Designing a nanobody against a glyoxalase-like domain-containing protein

The target is a glyoxalase-like domain-containing protein from Gammaproteobacteria, possibly a single domain of it: MSGPAQFGVIVYTANPAGLAHFYLELFDMVELKSTPELVSLGKEGLNIVLHSPPQGIEFTSPGPVKAFITVASIRDSKSRAEQLGGTALEGEWSNPIFKVANILDPENNPIQLREFI

The starting nanobody, numbered sequentially like the target and not by an antibody scheme: QVQLQESGGGLVQAGGSLRLSCAASGRTSNIYIMGWYRQAPGKERELVATIGAKDIINYADSVRGRFTIARDNAKNTVYLQMNSLNPEDTAVYYCNAKSLGGGPFGVYRYWGQGTQVTVSS

Computed backbone of the complex, before any changes:
């Protein structure tokens, strides 16, 4: 299970360590690498890489991409997200297989939470 | 549907100030970021300032320290206070809102019609 990540997303942030703390604590991720310019987190074969922005590039957040992460309980995760500096958004939707809801991380990046029924 | 209406643009001499307003109407409860972009003649539209959940604010480097964004949630309105204006600030200023809509999908983006700001030297 060693080696560079093969699947993941990069989240650009001026504060990789600070933003990584949110994902670590909320989603029980594992820190795989930490430098001043990036923190790489892993869970179940997915990596989330919090990375300082490239020099001279300006990002408008959020972009069109929205991550989803399965959790044990949407309600508990929303409450925990608020405690960790994120924002729980109103609304919950379902199909026969799972429920979904939206939160924002501390930098207003949207995340879909999923909970299996 | 969200509608955005800008106001407060105009002609001003260099060194002067203007305050732009953007009122949001319609289904505004799911708006989580509002902000201002601008487009000068012959240039691409660029970010000026945004204000989001938990009052997280971002400014373009070119306006930091001169412009201030603020929000009145009771009125669903954002303001852009523009001080120390120079001719390079001349542009059409557009209000923008981002919303997670009434469903589980996507981010919806809404634009106003724009308001002209002209700074003469």
């Amino acid at each position: 299970m060693s080696g560079p990540a093969q699947f993941g997303v990069i989240v650009y942030t001026a504060n990789p360590a600070g933003l990584a703390h949110f994902y670590l604590e909320l989603f029980d991720m594992v820190e795989l690498k930490s430098t001043p310019e990036l923190v790489s987190l892993g869970k179940e074969g997915l990596n989330i890489v919090l990375h300082s922005p490239p020099q001279g590039i300006e990002f408008t957040s959020p972009g069109p991409v929205k991550a989803f992460i399965t959790v044990a309980s949407i309600r508990d995760s929303k409450s925990r997200a608020e405690q960790l500096g994120g924002t729980a958004l109103e609304g919950e939707w379902s199909n026969p297989i799972f429920k979904v809801a939206n939160i924002l991380d501390p930098e207003n990046n949207p995340i879909q939470l999923r909970e299996f029924i | 549907q969200v509608q955005l209406q800008e106001s407060g643009g105009g002609l001003v001499q260099a060194g002067g100030s203007l305050r732009l307003s953007c009122a949001a109407s319609g289904r505004t409860s799911n708006i989580y970021i509002m902000g201002w972009y601008r487009q000068a003649p012959g240039k691409e539209r660029e970010l000026v300032a945004t204000i989001g959940a938990k009052d997280i604010i971002n400014y373009a480097d070119s306006v930091r320290g001169r412009f201030t964004i603020a929000r009145d949630n009771a009125k669903n309105t954002v303001y852009l206070q523009m001080n120390s204006l120079n001719p390079e600030d001349t542009a059409v200023y557009y209000c923008n809102a981002k919303s997670l809509g009434g469903g589980p999908f996507g981010v919806y983006r809404y634009w106003g019609q724009g308001t002209q700001v002209t700074v003469s030297s």

All structures and outcomes here are computed predictions, and none is confirmed by experiment.

Problem. What do A53→Q and K54→S do together in the binder's CDR2?

Solution. The pair is computed to be strongly unfavorable, so the starting design remains the parent, the best design so far. In the parent, both residues rest against target T87, A53 makes a backbone hydrogen bond to target N108, and K54 forms a salt bridge with target E82. The variant has no reliable pose. Lost charge at 54 or added bulk at 53 could be responsible.

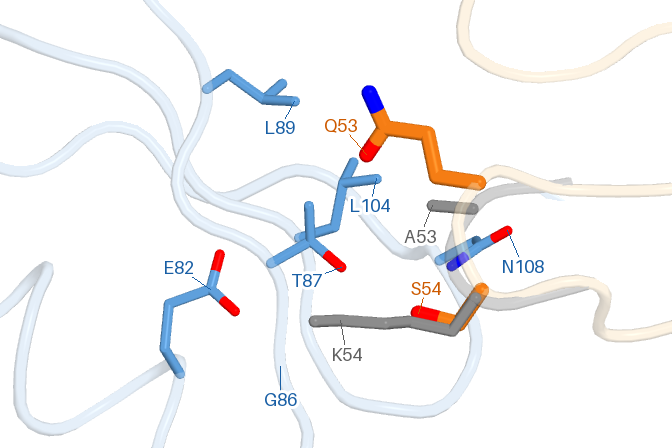
A53→Q and K54→S laid onto the parent's pose near target E82, T87 and N108, with old side chains gray, new ones orange and target residues blue. In every panel, a dashed line is a polar contact in that particular model; the discussion ignores those that don't recur across predictions.

Problem. How does Y32→S in CDR1 fare?

Solution. It is computed to be unfavorable and is dropped. The tyrosine lies against target L104, whereas with serine the binder cannot be placed confidently. Serine is probably too small and polar to cover that leucine.

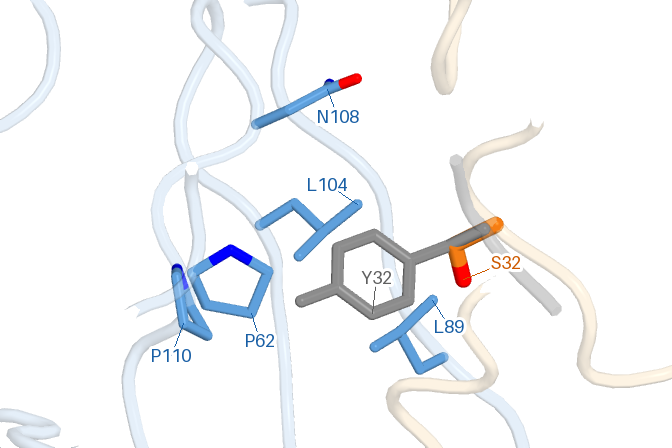
Y32→S beside target L104 and P110.

Problem. What about a longer side chain there, Y32→K?

Solution. Lysine is computed to be strongly unfavorable, and the parent stays. No dependable pose emerges. Replacing the ring on target L104 may put a charge on a nonpolar surface, where shedding its water is costly.

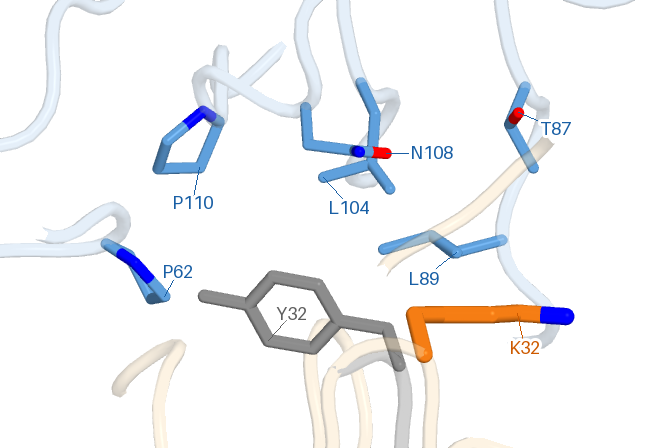
Y32→K among target L89, L104 and P110.

Problem. What is the effect of F105→L in CDR3?

Solution. The change is computed to be neutral and is not kept. Phenylalanine only grazes target K66, and leucine makes no lasting contact, so the ring seems to contribute little in this parent.

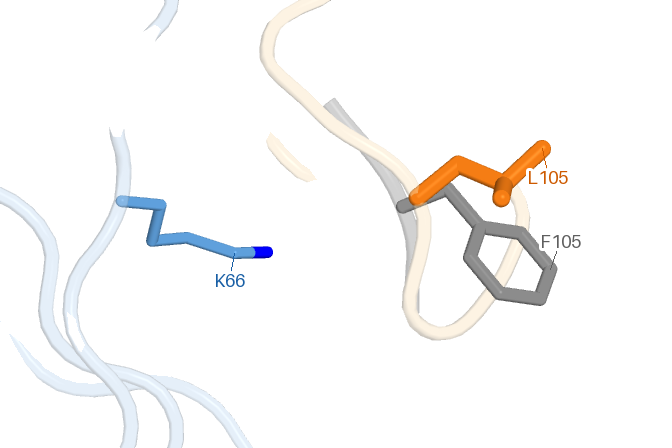
F105→L near target K66.

Problem. How does G106→Y, next along CDR3, compare with the parent?

Solution. The two are computed to be about equal, so glycine stays. It sits at the edge of contact with target K66, and tyrosine finds no steady partner. A large ring presumably adds little without a surface to cover.

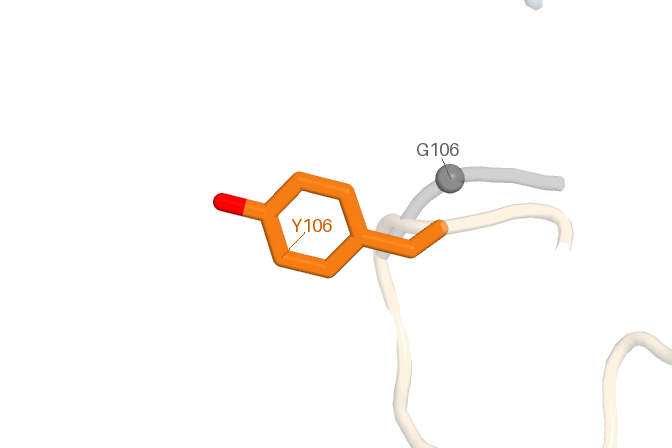
G106→Y, with no target residue close enough to draw.

Problem. What happens when G103→D puts an acid in CDR3?

Solution. The computed effect is neutral, and the parent is retained. Glycine brushes target W93 and N102, while aspartate brushes only W93. Binder P104 gains packing against target V100, with no net benefit.

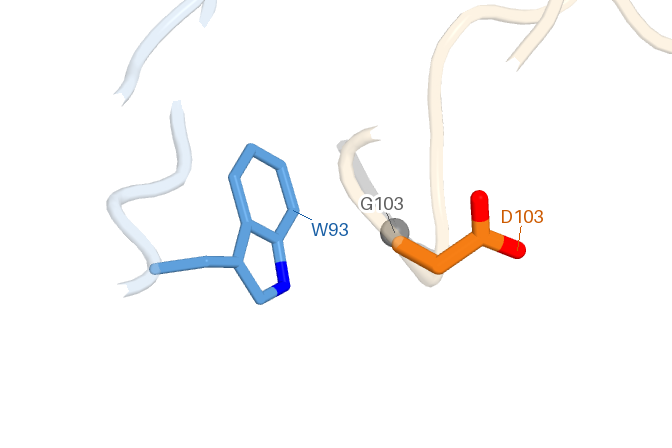
G103→D next to target W93.

Problem. What follows from combining I33→V in CDR1 with G102→P in CDR3?

Solution. This variant is computed to be unfavorable and is set aside. In the parent, I33 lightly touches target S61, P62 and N108, and G102 skims target W93. The variant's pose is uncertain, and such faint contacts do not explain the loss. Valine removes a methyl group and proline restricts the backbone; either could matter.

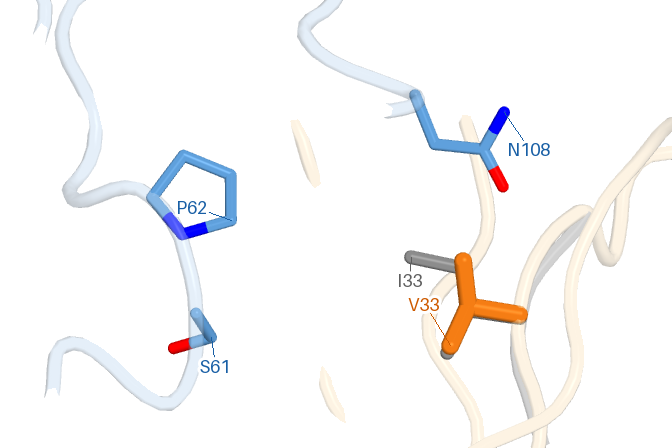
I33→V near target S61, P62 and N108.

Problem. How does the binder respond to G103→M in CDR3?

Solution. Methionine is computed to be neutral and is not adopted. Unlike glycine, it settles against target W93 and S94, and binder F105 now meets target V100 and Q112. However, binder P104 loses its packing on target W93 and its backbone hydrogen bonds to target K66 and Q112. Gains and losses appear to cancel.

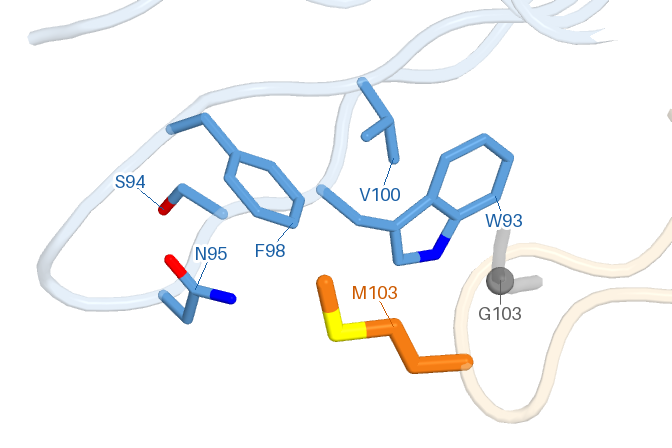
G103→M by target W93, S94 and V100, with the old binder laid onto the new pose.

Problem. What does G52→D do in CDR2?

Solution. It is computed to be highly unfavorable, so glycine remains. G52 has only a glancing contact with target N108, yet aspartate leaves no trustworthy pose. There may be no room for a charged side chain, or the loop may need glycine's flexibility.

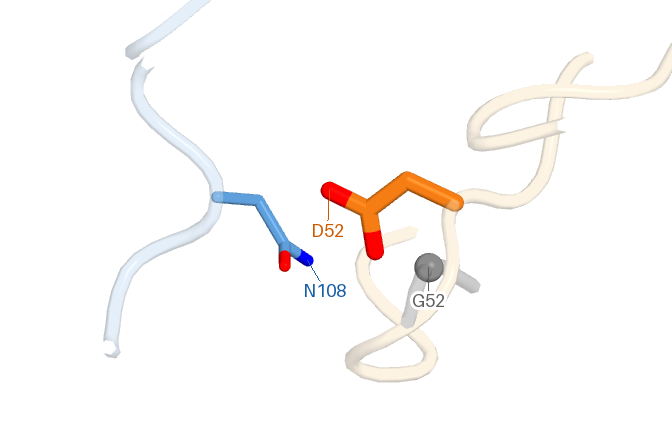
G52→D beside target N108.

Problem. How does I56→K in CDR2 turn out?

Solution. The swap is computed to make little difference and is not carried forward. Both side chains lie against target E107. Despite the opposite charges, no salt bridge appears, and lysine's hydrocarbon stem may simply stand in for isoleucine.

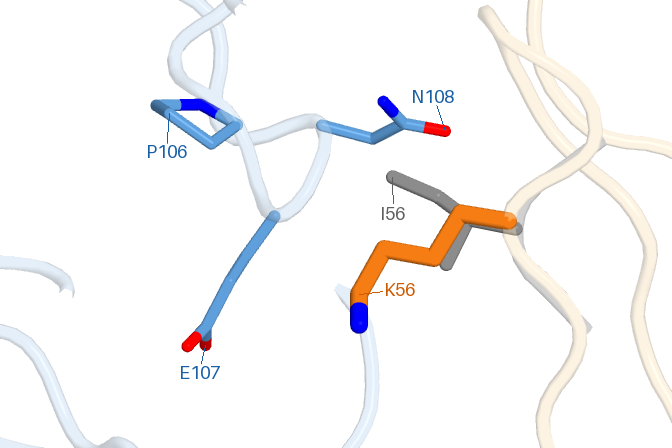
I56→K along target P106, E107 and N108.

Problem. What comes of K54→F in CDR2 together with P104→D in CDR3?

Solution. The combination is computed to be strongly unfavorable and is discarded. It yields no convincing pose. Phenylalanine cannot replace the salt bridge to target E82. Aspartate brings charge where proline leans on target W93 and makes backbone hydrogen bonds to target K66 and Q112. This variant cannot separate the two effects.

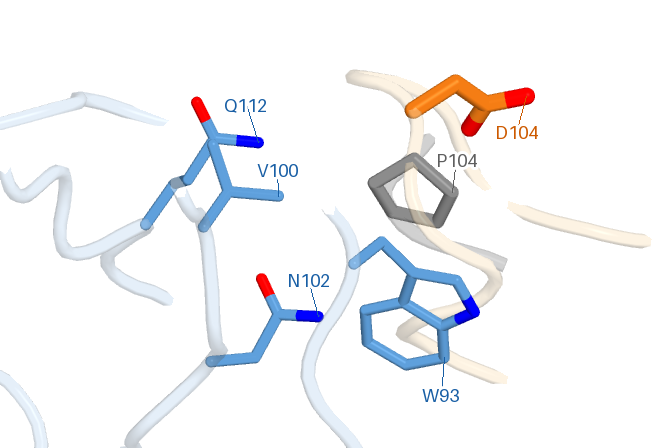
P104→D among target W93, V100 and Q112.

Problem. How does an uncharged amide, Y32→Q, fare in CDR1?

Solution. Glutamine is computed to be unfavorable, and tyrosine stays. As with serine and lysine, the pose becomes unreliable. Together these variants suggest that target L104 needs a broad, mostly nonpolar partner.

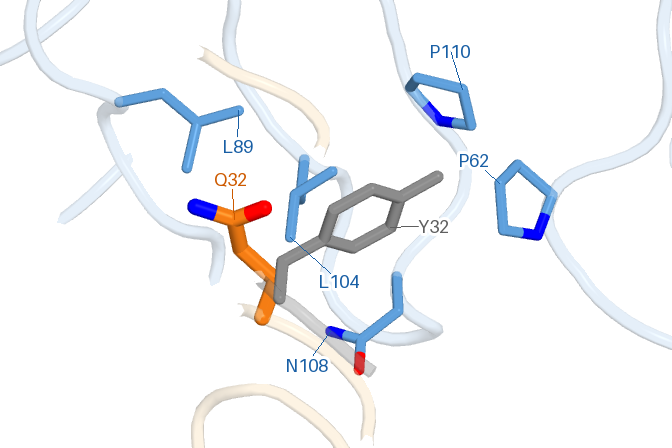
Y32→Q near target L104, N108 and P110.

Problem. What does K54→P do on its own in CDR2?

Solution. The change is computed to be very unfavorable, leaving the parent in place. Lysine pairs with target E82 and lies along target T87, while the variant has no well-defined pose. All the variants lacking this lysine fare badly, which points to the salt bridge, although proline could also distort the loop.

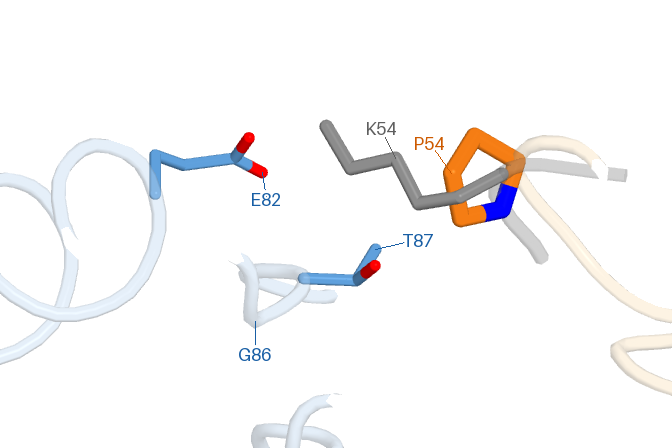
K54→P laid onto the parent's pose beside target E82, G86 and T87.

Problem. What is the result of K98→L in CDR3?

Solution. Leucine is computed to be favorable, and this variant becomes the parent. Lysine only skirts target T60, S61 and P62, whereas leucine sits against P62. A branched hydrocarbon probably suits the nonpolar proline ring better than a flexible, charged chain does.

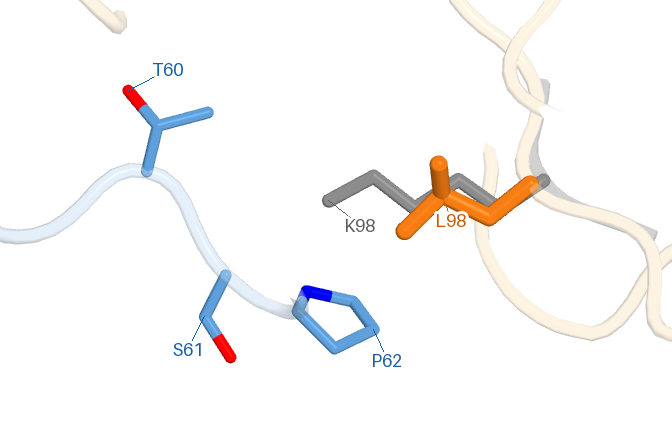
K98→L alongside target T60, S61 and P62.

Problem. With L98 in the binder, what does P104→F do in CDR3?

Solution. It is computed to be strongly favorable and joins L98 in the new parent. Proline contacts target W93 and V100, with backbone hydrogen bonds to target K66 and Q112. Phenylalanine gives up those bonds but spreads across target W93, S94, N95, F98 and V100. Covering this partly aromatic patch likely drives the gain.

Contacts also shift elsewhere. Binder L47 and N58 meet target F59, and binder I56 meets target N108, while binder Y37 leaves target T60 and binder L100 leaves target L89.

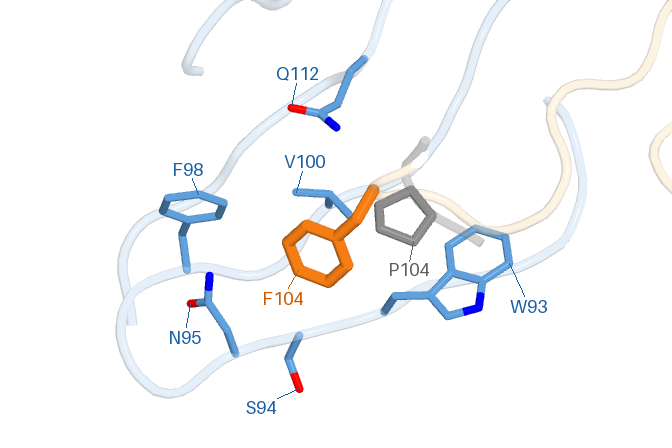
P104→F among target W93, S94, N95, F98 and V100.

Problem. How does L100→I, an exchange of isomers in CDR3, compare?

Solution. Isoleucine is computed to be strongly unfavorable, so leucine stays. Both touch target N102, but isoleucine trades target P110 for target L89, and binder L47 and N58 lose target F59. Branching nearer the backbone may shift how the binder sits, suggesting that shape matters here beyond hydrophobicity.

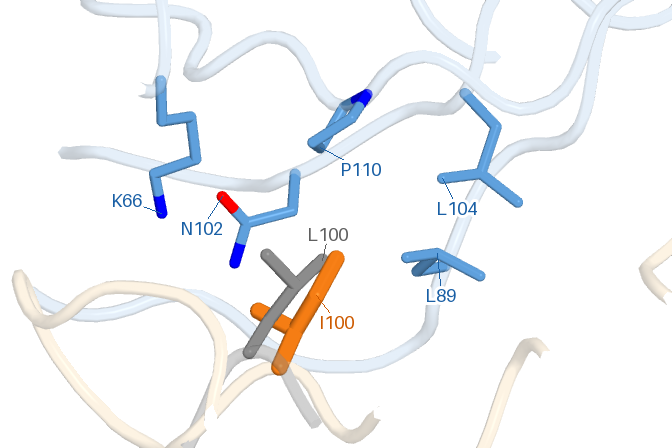
L100→I among target L89, N102 and P110.

Problem. What do N30→D and Y32→F do together in CDR1?

Solution. The pair is computed to be favorable, and both changes are kept. N30 just reaches target E90, while aspartate has no persistent contact. Phenylalanine preserves the packing that tyrosine has in this parent against target L104 and P110, and binder G102 gains a backbone hydrogen bond to target N102. The hydroxyl seems dispensable, but neither change can be credited alone.

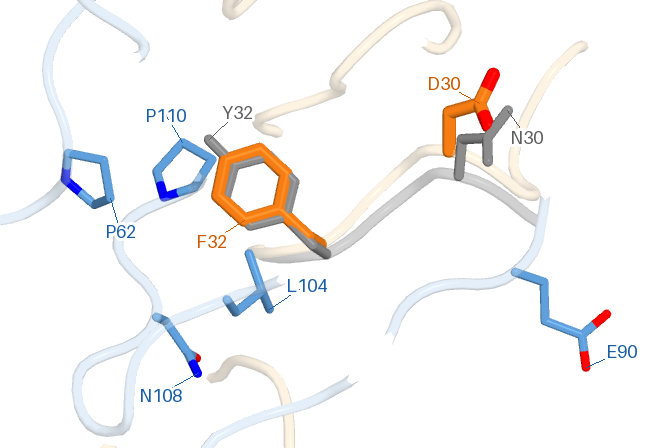
N30→D and Y32→F near target E90, L104 and P110.

The best design carries N30→D, Y32→F, K98→L and P104→F. It is computed to be far more favorable than the start, with a confidently predicted interface.

Its sequence is: QVQLQESGGGLVQAGGSLRLSCAASGRTSDIFIMGWYRQAPGKERELVATIGAKDIINYADSVRGRFTIARDNAKNTVYLQMNSLNPEDTAVYYCNALSLGGGFFGVYRYWGQGTQVTVSS

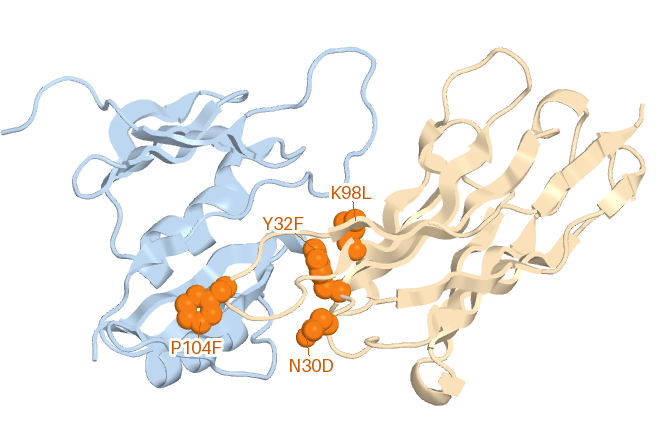
The final complex, with the target pale blue, the binder pale orange and side chains that differ from the start as orange spheres.

Against this target, the predictions favor well-fitted nonpolar side chains in CDR3: an aromatic ring at 104 for the patch around target W93, F98 and V100, leucine at 98 for target P62, and leucine at 100 for target K66, N102 and P110. In the final model, binder G102, G103 and F105 add backbone hydrogen bonds, shared among target N102, K66 and Q112.

In the other loops, they favor an aromatic ring at 32 over target L104 and P110, glycine at 52, and lysine at 54 opposite target E82, with binder A53 against target T87 and N108. Binder positions 56, 103, 105 and 106 tolerate the changes tried on the starting design, without gain. The predictions argue against nonaromatic polar residues at 32, aspartate at 52, giving up the lysine at 54, and isoleucine at 100.